# Reading an antibody interface with the OCT domain of Obg

The target is the OCT domain of the GTPase Obg from Dictyoglomus thermophilum: IQETKEGRVETEEIPEVIREKDLWILKDKKTESLANKLDLYNPQAFSYFSNYIKRRGIIKLINRAKVKDGEKIKIGDYIFKYNA

The starting binder is an antibody Fv: VH: EVQLVESGGGLVKPGGSLRLSCAASGFTISKYIMHWVRQTPEKRLEWVATITIKFGSTYFPDSVKGRFTISRDNAKNSLYLQMNSLRAEDTAVYYCARALGEYDGGGNFGMDVWGQGTTVTVSS VL: DIVMTQTPLSLSVTPGQPASISCKSSQRPDNSFFSAGYNWYLQKPGQSPQLLIYYADDRFSGVPDRFSGSGSGTDFTLKISRVEAEDVGVYYCMQQYVSSITFGGGTKVEIK

Predicted structure:
Amino acid sequence: IQETKEGRVETEEIPEVIREKDLWILKDKKTESLANKLDLYNPQAFSYFSNYIKRRGIIKLINRAKVKDGEKIKIGDYIFKYNA
Amino acid sequence: EVQLVESGGGLVKPGGSLRLSCAASGFTISKYIMHWVRQTPEKRLEWVATITIKFGSTYFPDSVKGRFTISRDNAKNSLYLQMNSLRAEDTAVYYCARALGEYDGGGNFGMDVWGQGTTVTVSS
Amino acid sequence: DIVMTQTPLSLSVTPGQPASISCKSSQRPDNSFFSAGYNWYLQKPGQSPQLLIYYADDRFSGVPDRFSGSGSGTDFTLKISRVEAEDVGVYYCMQQYVSSITFGGGTKVEIK
Repeated sequence: IQETKEGRVETEEIPEVIREKDLWILKDKKTESLANKLDLYNPQAFSYFSNYIKRRGIIKLINRAKVKDGEKIKIGDYIFKYNA
Repeated sequence: EVQLVESGGGLVKPGGSLRLSCAASGFTISKYIMHWVRQTPEKRLEWVATITIKFGSTYFPDSVKGRFTISRDNAKNSLYLQMNSLRAEDTAVYYCARALGEYDGGGNFGMDVWGQGTTVTVSS
Repeated sequence: DIVMTQTPLSLSVTPGQPASISCKSSQRPDNSFFSAGYNWYLQKPGQSPQLLIYYADDRFSGVPDRFSGSGSGTDFTLKISRVEAEDVGVYYCMQQYVSSITFGGGTKVEIK
């Protein structure tokens, strides 16, 4: 399934990180939707979310976008300070 | 002007109850994570309650868990702390505080607006 | 439970001289991608606490640039490059990691 991602560009969003002034924004419907369904102040939910973004390659994407240590990234309704 | 005003403090005997109120003005309380923080006579600051935006989840340290509850009334733009089974060590000035950042449930940005505090004294 | 150890307990500073306050957390937050909240507050005499620094090194709006924060892991520092009379009060560090919030014991800063 993941081998055919290019054939479904309109239905499968390619994750990207974009810069808007003082804030980085993750554009990925699946990750944004998961973040918004979770109370990330709950430790178990935060751990689950952290593992998810690692496995989905979001951390690698953030690094490729050259997000620097201490810069802020918005994922869904949440804003985080990145540890590079 | 953004402001928080606490009320409801007073003298109470051990085992008693009090309800503190915090009236917000200049902003919509439902858009922010809200906290209660107390300052003991020894001037230590202790977090005692949080209420979140998205789910209205509440969080408490073990020292007050099961005895304190936090709620808000969006129509009155107010935050409440219900304190039950009060102990001498609950004696403090109680502040309500607003989390920095808007309603999106943002990161841990600290507490940017504090009220003037209301004094609770638990003594026999 | 997290313990925040703040040193020194008090500081007596000549006006115009620097000051430095240290805060140490008993536990390292277990997330390598996103920062825990590390905050500094000043409580001036007779006033409520006010936010100075959040996320270890971000100055809150309106805070003079003589205040700076730094640190990572378990060790965090607040520096005042040139102490002024209006800086007198008690300084508190705070760590927030998800729903866990803990304050340091405070550092009283005075002018000598």

Binder residues carry the prefix HC (heavy chain) or LC (light chain), and residues without a prefix belong to the target. Numbering is sequential along each chain and follows no antibody scheme.

The site has three parts. A target loop bearing Asp39 and Tyr41 meets CDR-H1, CDR-H2 and CDR-L3. A helical surface with Phe46, Ile53 and Ile59 meets CDR-L1. A strand running from Tyr78 to Tyr82 lies alongside CDR-H3, CDR-L1 and CDR-L2.

All structures and effects described here come from computational prediction and may not reflect real binding. Each step mutates the baseline, meaning the best design so far, and is compared with it.

## The strand and the Asp39 loop

Step 1 is HC F109L/LC Y55Q. HC Phe109, in CDR-H3, rests against Lys72 and Ile79, while LC Tyr55, in CDR-L2, lies against Lys81 and bonds to it through its own backbone. The modeled complex suggests that binding hardly changes, so the baseline stays. The leucine finds no lasting contact, while the glutamine keeps the backbone bond and adds a hydrogen bond to Lys72. Either these rings matter little here, or losses and gains cancel.

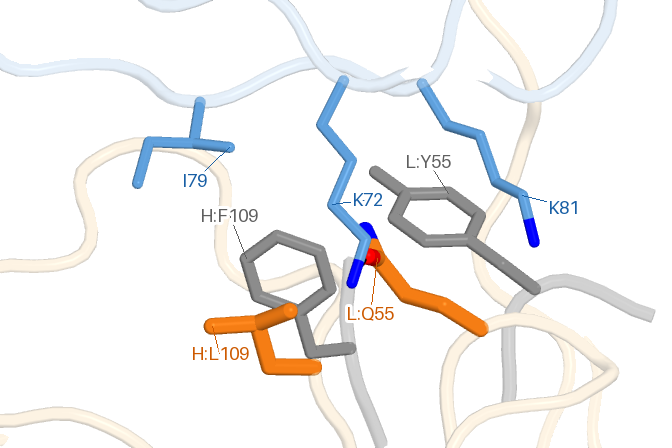
HC F109L/LC Y55Q beside Lys72, Ile79 and Lys81, with old side chains in gray, new ones in orange and target residues in blue. Here and below, any dashes link polar atoms that lie close in one sampled model; the discussion ignores those that don't recur across predictions.

Step 2 is HC K54R/G105V. HC Lys54, in CDR-H2, forms a salt bridge with Asp77 and a hydrogen bond to the Asn36 backbone; HC Gly105, in CDR-H3, grazes Tyr41 and Tyr78. Predicted affinity probably declines, and the pair is dropped. Arginine repeats both polar bonds but no longer nestles against Asn36, and valine only brushes the strand. The added bulk seems to buy nothing.

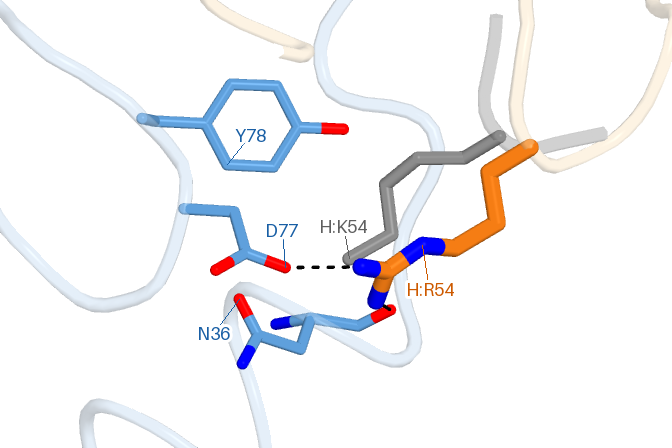
HC K54R with target Asn36, Asp77 and Tyr78.

Step 3 is LC S32R/Y55Q. LC Ser32, in CDR-L1, just reaches Asn83, and LC Tyr55 lies on Lys81. With these mutations, the complex is expected to be about as stable as before, and neither is kept. The glutamine preserves the Lys81 contacts. The arginine bonds to Asn83 only through its backbone, so its charge apparently goes unused.

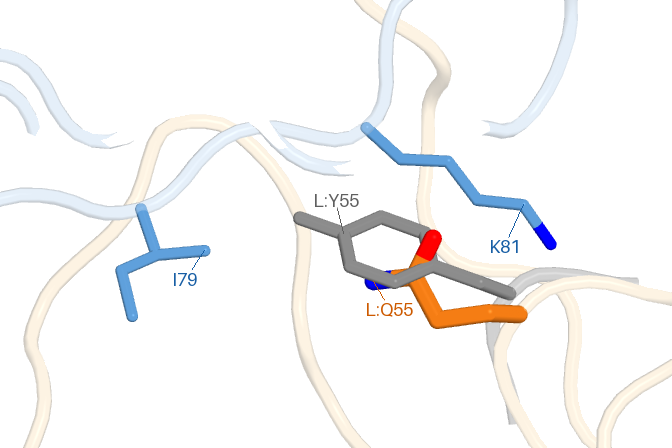
LC Y55Q with target Ile79 and Lys81.

Step 4 is HC T52N/Y59R, both in CDR-H2. HC Thr52 touches Tyr41, while HC Tyr59 hydrogen-bonds to Asp39 and covers Tyr41 and Asn42. The model suggests looser binding, so the baseline stands. The new contacts look attractive: asparagine hydrogen-bonds to Asp39, and arginine forms a salt bridge with it. However, HC Lys54 lets go of Asn36, and HC Phe109 leaves Ile79. Polar groups pay to shed water, and the new bonds may not cover that cost along with the lost packing.

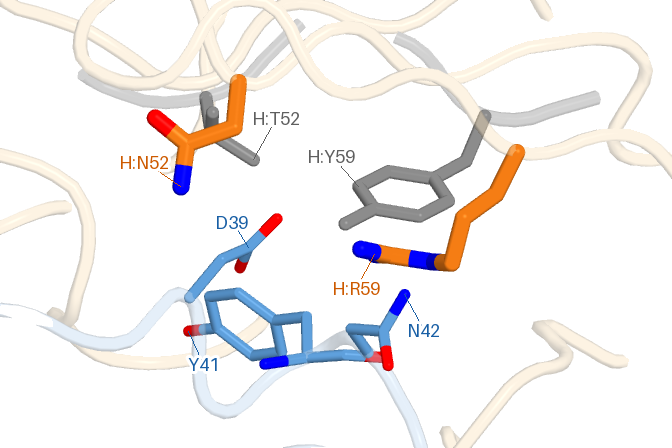
HC T52N/Y59R with target Asp39, Tyr41 and Asn42.

## CDR-L1 and CDR-H3 along the helices and strand

Step 5 is HC F109Y/LC F33I. HC Phe109 contacts Lys72 and Ile79; LC Phe33, in CDR-L1, leans on target Lys54 and Ile59 and shares a backbone hydrogen bond with Asn83. Computed affinity holds steady, and the baseline is unchanged. Isoleucine retains the old contacts and adds Ser50 and Ile53, whereas tyrosine loses both partners and only skims Tyr41. A gain at one site could be masking a loss at the other.

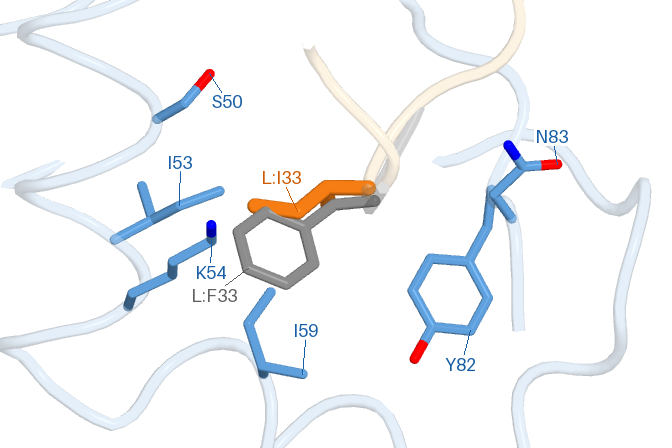
LC F33I with target Ser50, Ile53, Lys54 and Ile59.

Step 6 is LC P29V/S35K, both in CDR-L1. LC Pro29 has no consistent target contact. LC Ser35 pairs its backbone with that of Lys81 and hydrogen-bonds to Asn83. With this pair, the complex is predicted to be more stable, and the variant becomes the baseline. Lysine keeps the serine's bonds, lies along Gly70, Tyr82 and Asn83, and reaches Asp69 to form a salt bridge. Its length and charge plausibly explain the gain, although the valine, still away from the target, may help by changing the loop's shape.

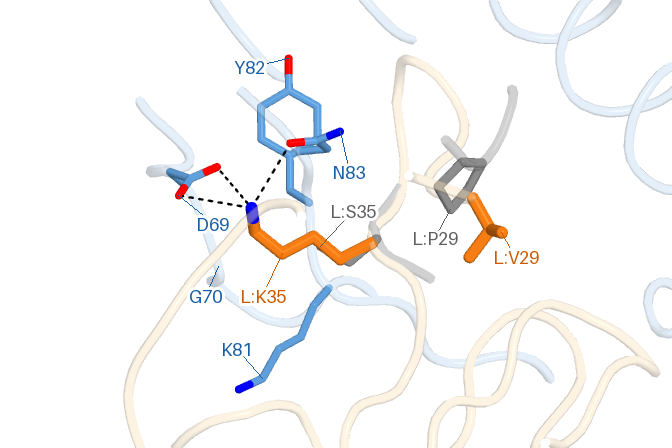
LC P29V/S35K with target Asp69, Gly70, Lys81, Tyr82 and Asn83.

Step 7 is HC G107I, at a CDR-H3 glycine that only grazes Tyr41. The modeled complex suggests tighter binding, and the mutation joins the baseline. Isoleucine settles against Tyr41, Tyr78 and Phe80, and nearby HC Gly105 gains a backbone hydrogen bond with Ile79. Because this mutation comes alone, the credit is its own. It likely fills a hydrophobic gap between the target's loop and strand, outweighing the loss of the salt bridge from HC Lys54 to Asp77.

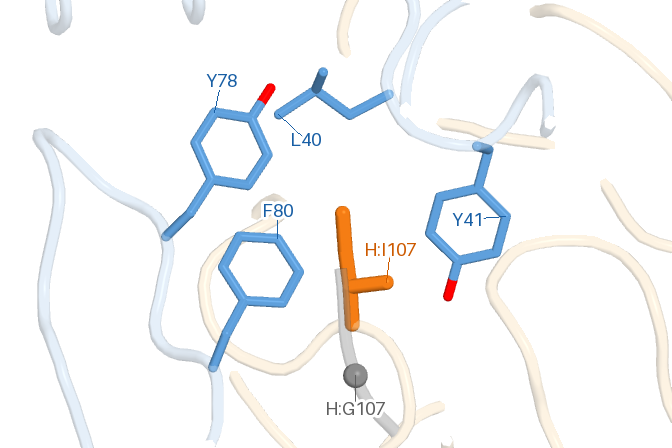
HC G107I with target Leu40, Tyr41, Tyr78 and Phe80.

## The heavy-chain rim and the helical surface

Step 8 is HC I29F/F109Y. HC Ile29, in CDR-H1, makes no regular contact with the target, and HC Phe109 now rests on Ile79. Predicted affinity declines, and the pair is discarded. The new HC Phe29 also stays off the target, while the tyrosine again gives up Ile79. That loss is an incomplete explanation, since it also occurs in steps 1 and 5 without a net penalty. The larger HC Phe29 may disturb its own loop.

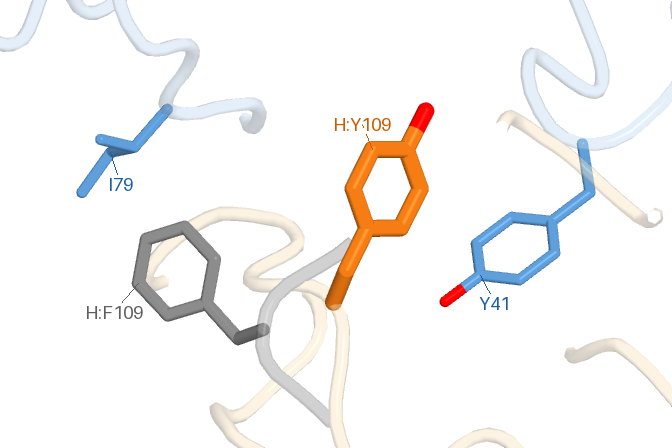
HC F109Y with target Tyr41 and Ile79.

Step 9 is HC I33Y/F55Q. HC Ile33, in CDR-H1, touches Tyr41, and HC Phe55, in CDR-H2, covers Leu38 and Asp39. The complex is expected to remain about as stable, so the baseline is retained. Tyrosine still meets Tyr41, and glutamine trades the Leu38 contact for a hydrogen bond to the Lys37 backbone. This edge appears to accept either polar or nonpolar contact.

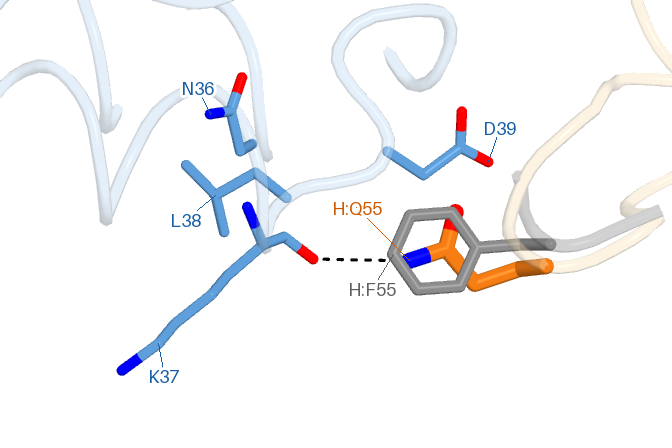
HC F55Q with target Lys37, Leu38 and Asp39.

Step 10 is HC K54W/LC F33Q. In this baseline, HC Lys54 hydrogen-bonds to Tyr78, and LC Phe33 sits among Ile53, Ile59, Ile62 and Tyr82. The model points to looser binding, and neither mutation is kept. Tryptophan lies against Tyr78 without the hydrogen bond, and glutamine loses Ile62 and Tyr82. Placing a polar amide against isoleucines is a likely cost. Elsewhere, HC Ile107 slips off Tyr41 and HC Glu102 nears the like-charged Asp22, so the cause may be shared.

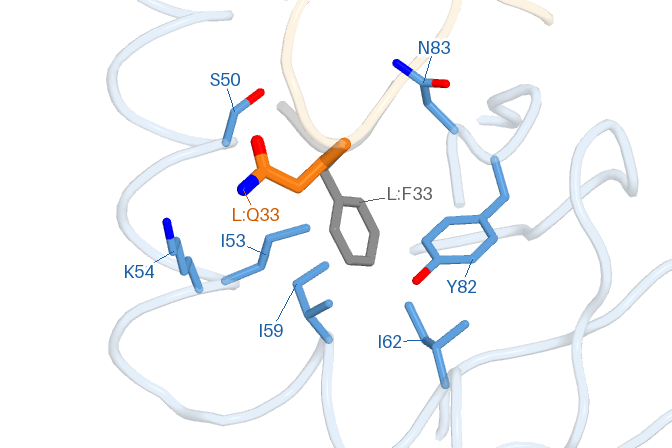
LC F33Q with target Ile53, Ile59, Ile62 and Tyr82.

Step 11 is HC A99H/LC F33I. HC Ala99, in CDR-H3, has no persistent target contact, and LC Phe33 occupies the hydrophobic patch just described. Computed affinity improves, and both mutations enter the baseline. As in step 5, isoleucine fits against Ser50, Ile53, target Lys54 and Ile59 while keeping the backbone bond with Asn83. A branched aliphatic side chain may suit this helical surface. The histidine makes no lasting contact, but an indirect contribution cannot be excluded.

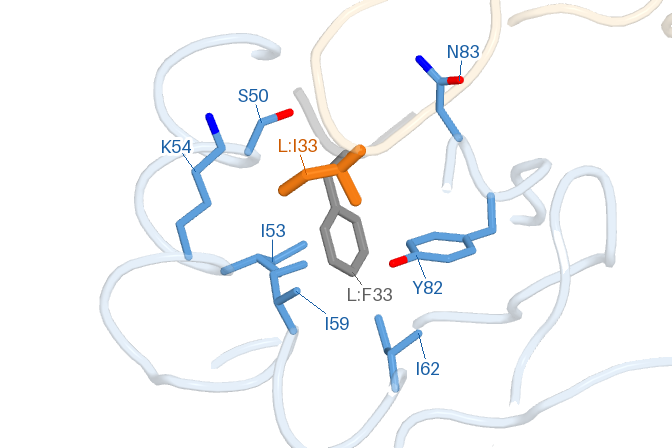
LC F33I with target Ser50, Ile53, Lys54, Ile59 and Ile62.

## The light-chain loops from Tyr41 to Asn83

Step 12 is LC V98G, in CDR-L3, where the valine nestles against Tyr41, Pro43 and Phe46. With glycine there, the complex is predicted to be less stable, so valine stays. Only a glancing contact with Tyr41 survives. Removing the side chain probably leaves a hydrophobic hollow unfilled and makes the loop more flexible.

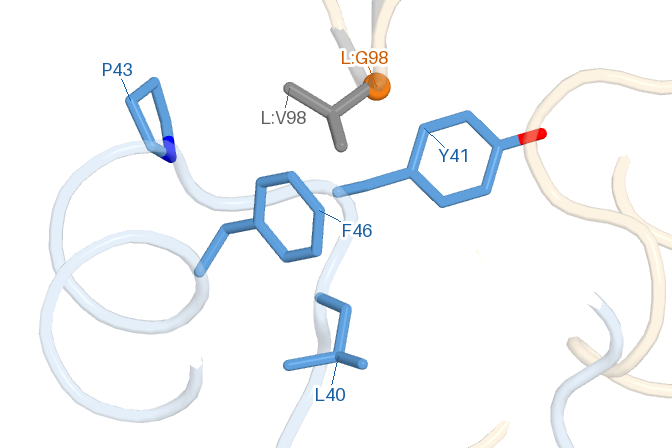
LC V98G with target Tyr41, Pro43 and Phe46.

Step 13 is HC H35M/LC I33H. HC His35, in CDR-H1, brushes Tyr41, and LC Ile33 lies on the helical surface. The modeled complex suggests much looser binding, and the pair is rejected. LC His33 touches the same residues as the isoleucine, so its list of partners does not explain the drop. Its polarity may suit them poorly, as with glutamine in step 10. The methionine, which has no regular target contact, may also matter, since HC Thr50 and HC Thr52 both lose Tyr41.

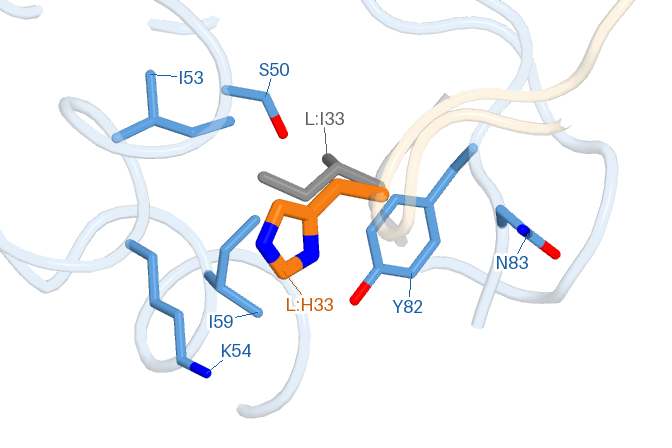
LC I33H with target Ser50, Ile53, Lys54 and Ile59.

Step 14 is LC N31T/Y55E. LC Asn31, in CDR-L1, hydrogen-bonds to Ser50 and Asn83; LC Tyr55 now covers Phe80 and Lys81 and bonds to the latter. Predicted affinity declines sharply, and the baseline stands. Threonine loses the asparagine's bonds, while glutamate gives up Phe80 and forms no salt bridge with Lys81. Because glutamine at LC position 55 is tolerated in steps 1 and 3, the likelier causes are the lost LC Asn31 bonds or the added negative charge near LC Asp57 and LC Asp58.

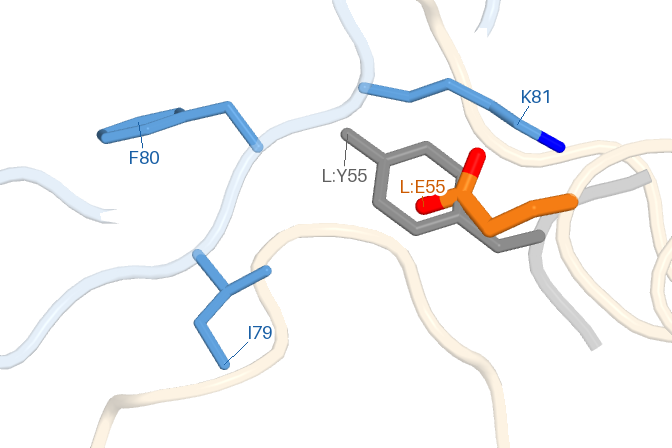
LC Y55E with target Ile79, Phe80 and Lys81.

Step 15 is LC V98M, again at the valine that meets Tyr41, Pro43 and Phe46. The complex is expected to be less stable, and valine is retained. Methionine reaches both aromatic rings but misses Pro43. Together with step 12, this suggests that shape matters here as well as hydrophobicity: a long, flexible chain does not replace a compact, branched one.

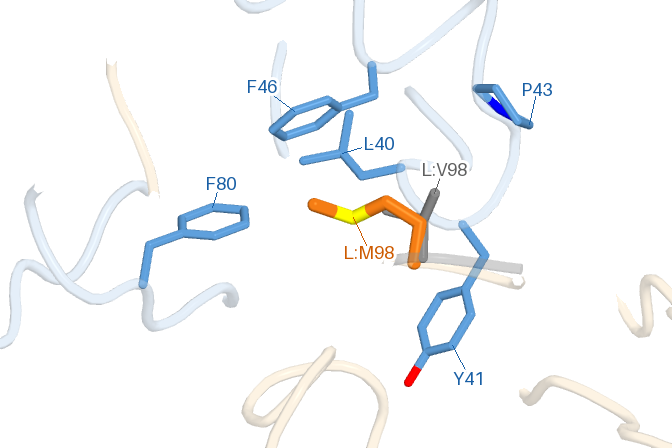
LC V98M with target Tyr41, Pro43, Phe46 and Phe80.

Step 16 is HC D104F/LC K35P. HC Asp104, in CDR-H3, rests on Tyr78, while LC Lys35 holds Asp69 and pairs with the Lys81 backbone. The model suggests far looser binding, and the pair is dropped. Phenylalanine shifts to Asp77, and proline touches only Asn83. Proline has neither a charge for the salt bridge nor a backbone amide hydrogen to donate, which may account for much of the loss.

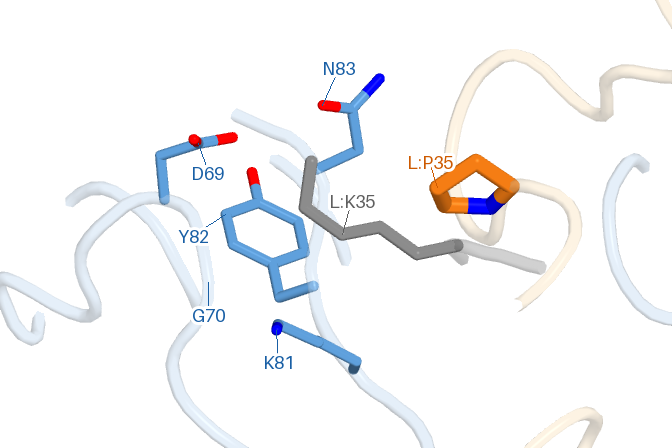
LC K35P with target Asp69, Lys81 and Asn83.

Step 17 is HC D104V/LC K35S, replacing the same aspartate on Tyr78 and the same lysine beside Asp69 and Lys81. Computed affinity falls steeply, so the baseline remains. Valine contacts Asp77 and Tyr78 and bonds through its backbone to Tyr41. Serine merely grazes Asn83, without the bonds it makes in the starting design. This supports an important role for LC Lys35, although both steps that remove it also remove HC Asp104.

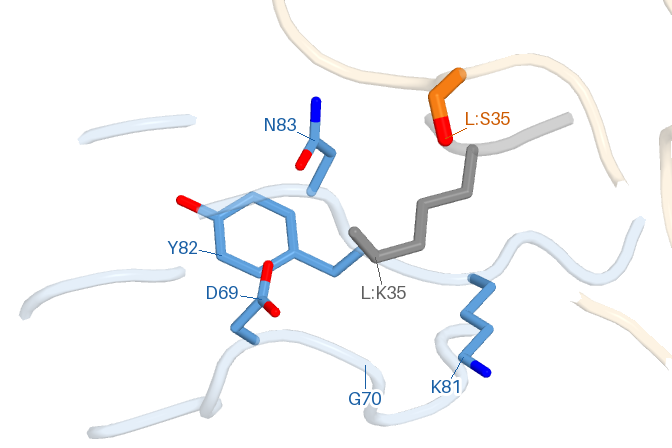
LC K35S with target Asp69, Lys81 and Asn83.

## The interface as a whole

The best design is the baseline from step 11, which carries HC A99H/G107I and LC P29V/F33I/S35K. It is predicted to bind far better than the starting Fv, and its interface is modeled with confidence.

Its sequence is: VH: EVQLVESGGGLVKPGGSLRLSCAASGFTISKYIMHWVRQTPEKRLEWVATITIKFGSTYFPDSVKGRFTISRDNAKNSLYLQMNSLRAEDTAVYYCARHLGEYDGGINFGMDVWGQGTTVTVSS VL: DIVMTQTPLSLSVTPGQPASISCKSSQRVDNSIFKAGYNWYLQKPGQSPQLLIYYADDRFSGVPDRFSGSGSGTDFTLKISRVEAEDVGVYYCMQQYVSSITFGGGTKVEIK

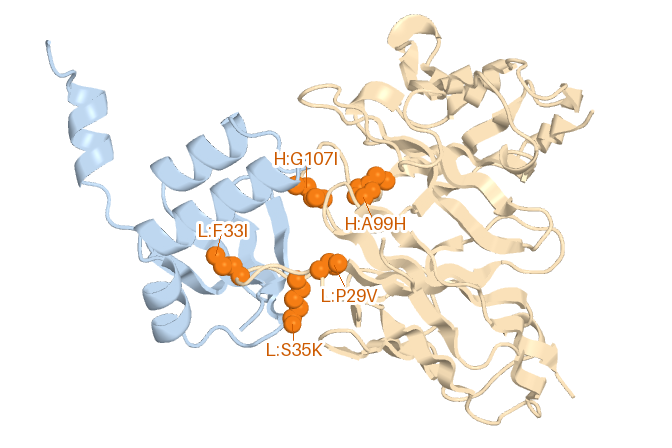
The whole final complex, with the target in pale blue, the binder in pale orange and side chains that differ from the start as orange spheres.

The predictions favor branched hydrophobic side chains at three places: HC Ile107 against Leu40, Tyr41, Tyr78 and Phe80; LC Val98 against Tyr41, Pro43 and Phe46; and LC Ile33 against Ile53 and Ile59. Single mutations support the first two, while the third rests on paired changes. Aromatic LC Phe34 and LC Tyr97 also cover Phe46, though neither is tested.

Around this core, the models favor a long, positive side chain at LC position 35 to reach Asp69, along with backbone hydrogen bonds to Tyr41, Ile79, Lys81 and Asn83. They also favor keeping the polar bonds from LC Asn31 to Ser50 and from HC Tyr59 to Asp39. The untested LC Asp57 and LC Asp58 together supply negative partners for Lys72 and Lys81. HC positions 33 and 55 appear more forgiving.

The predictions argue against glycine or methionine at LC position 98. With less certainty, because the mutations come in pairs, they also argue against polar residues at LC position 33, proline or serine at LC position 35, glutamate at LC position 55, bulkier residues at HC position 54 and hydrophobic replacements for HC Asp104.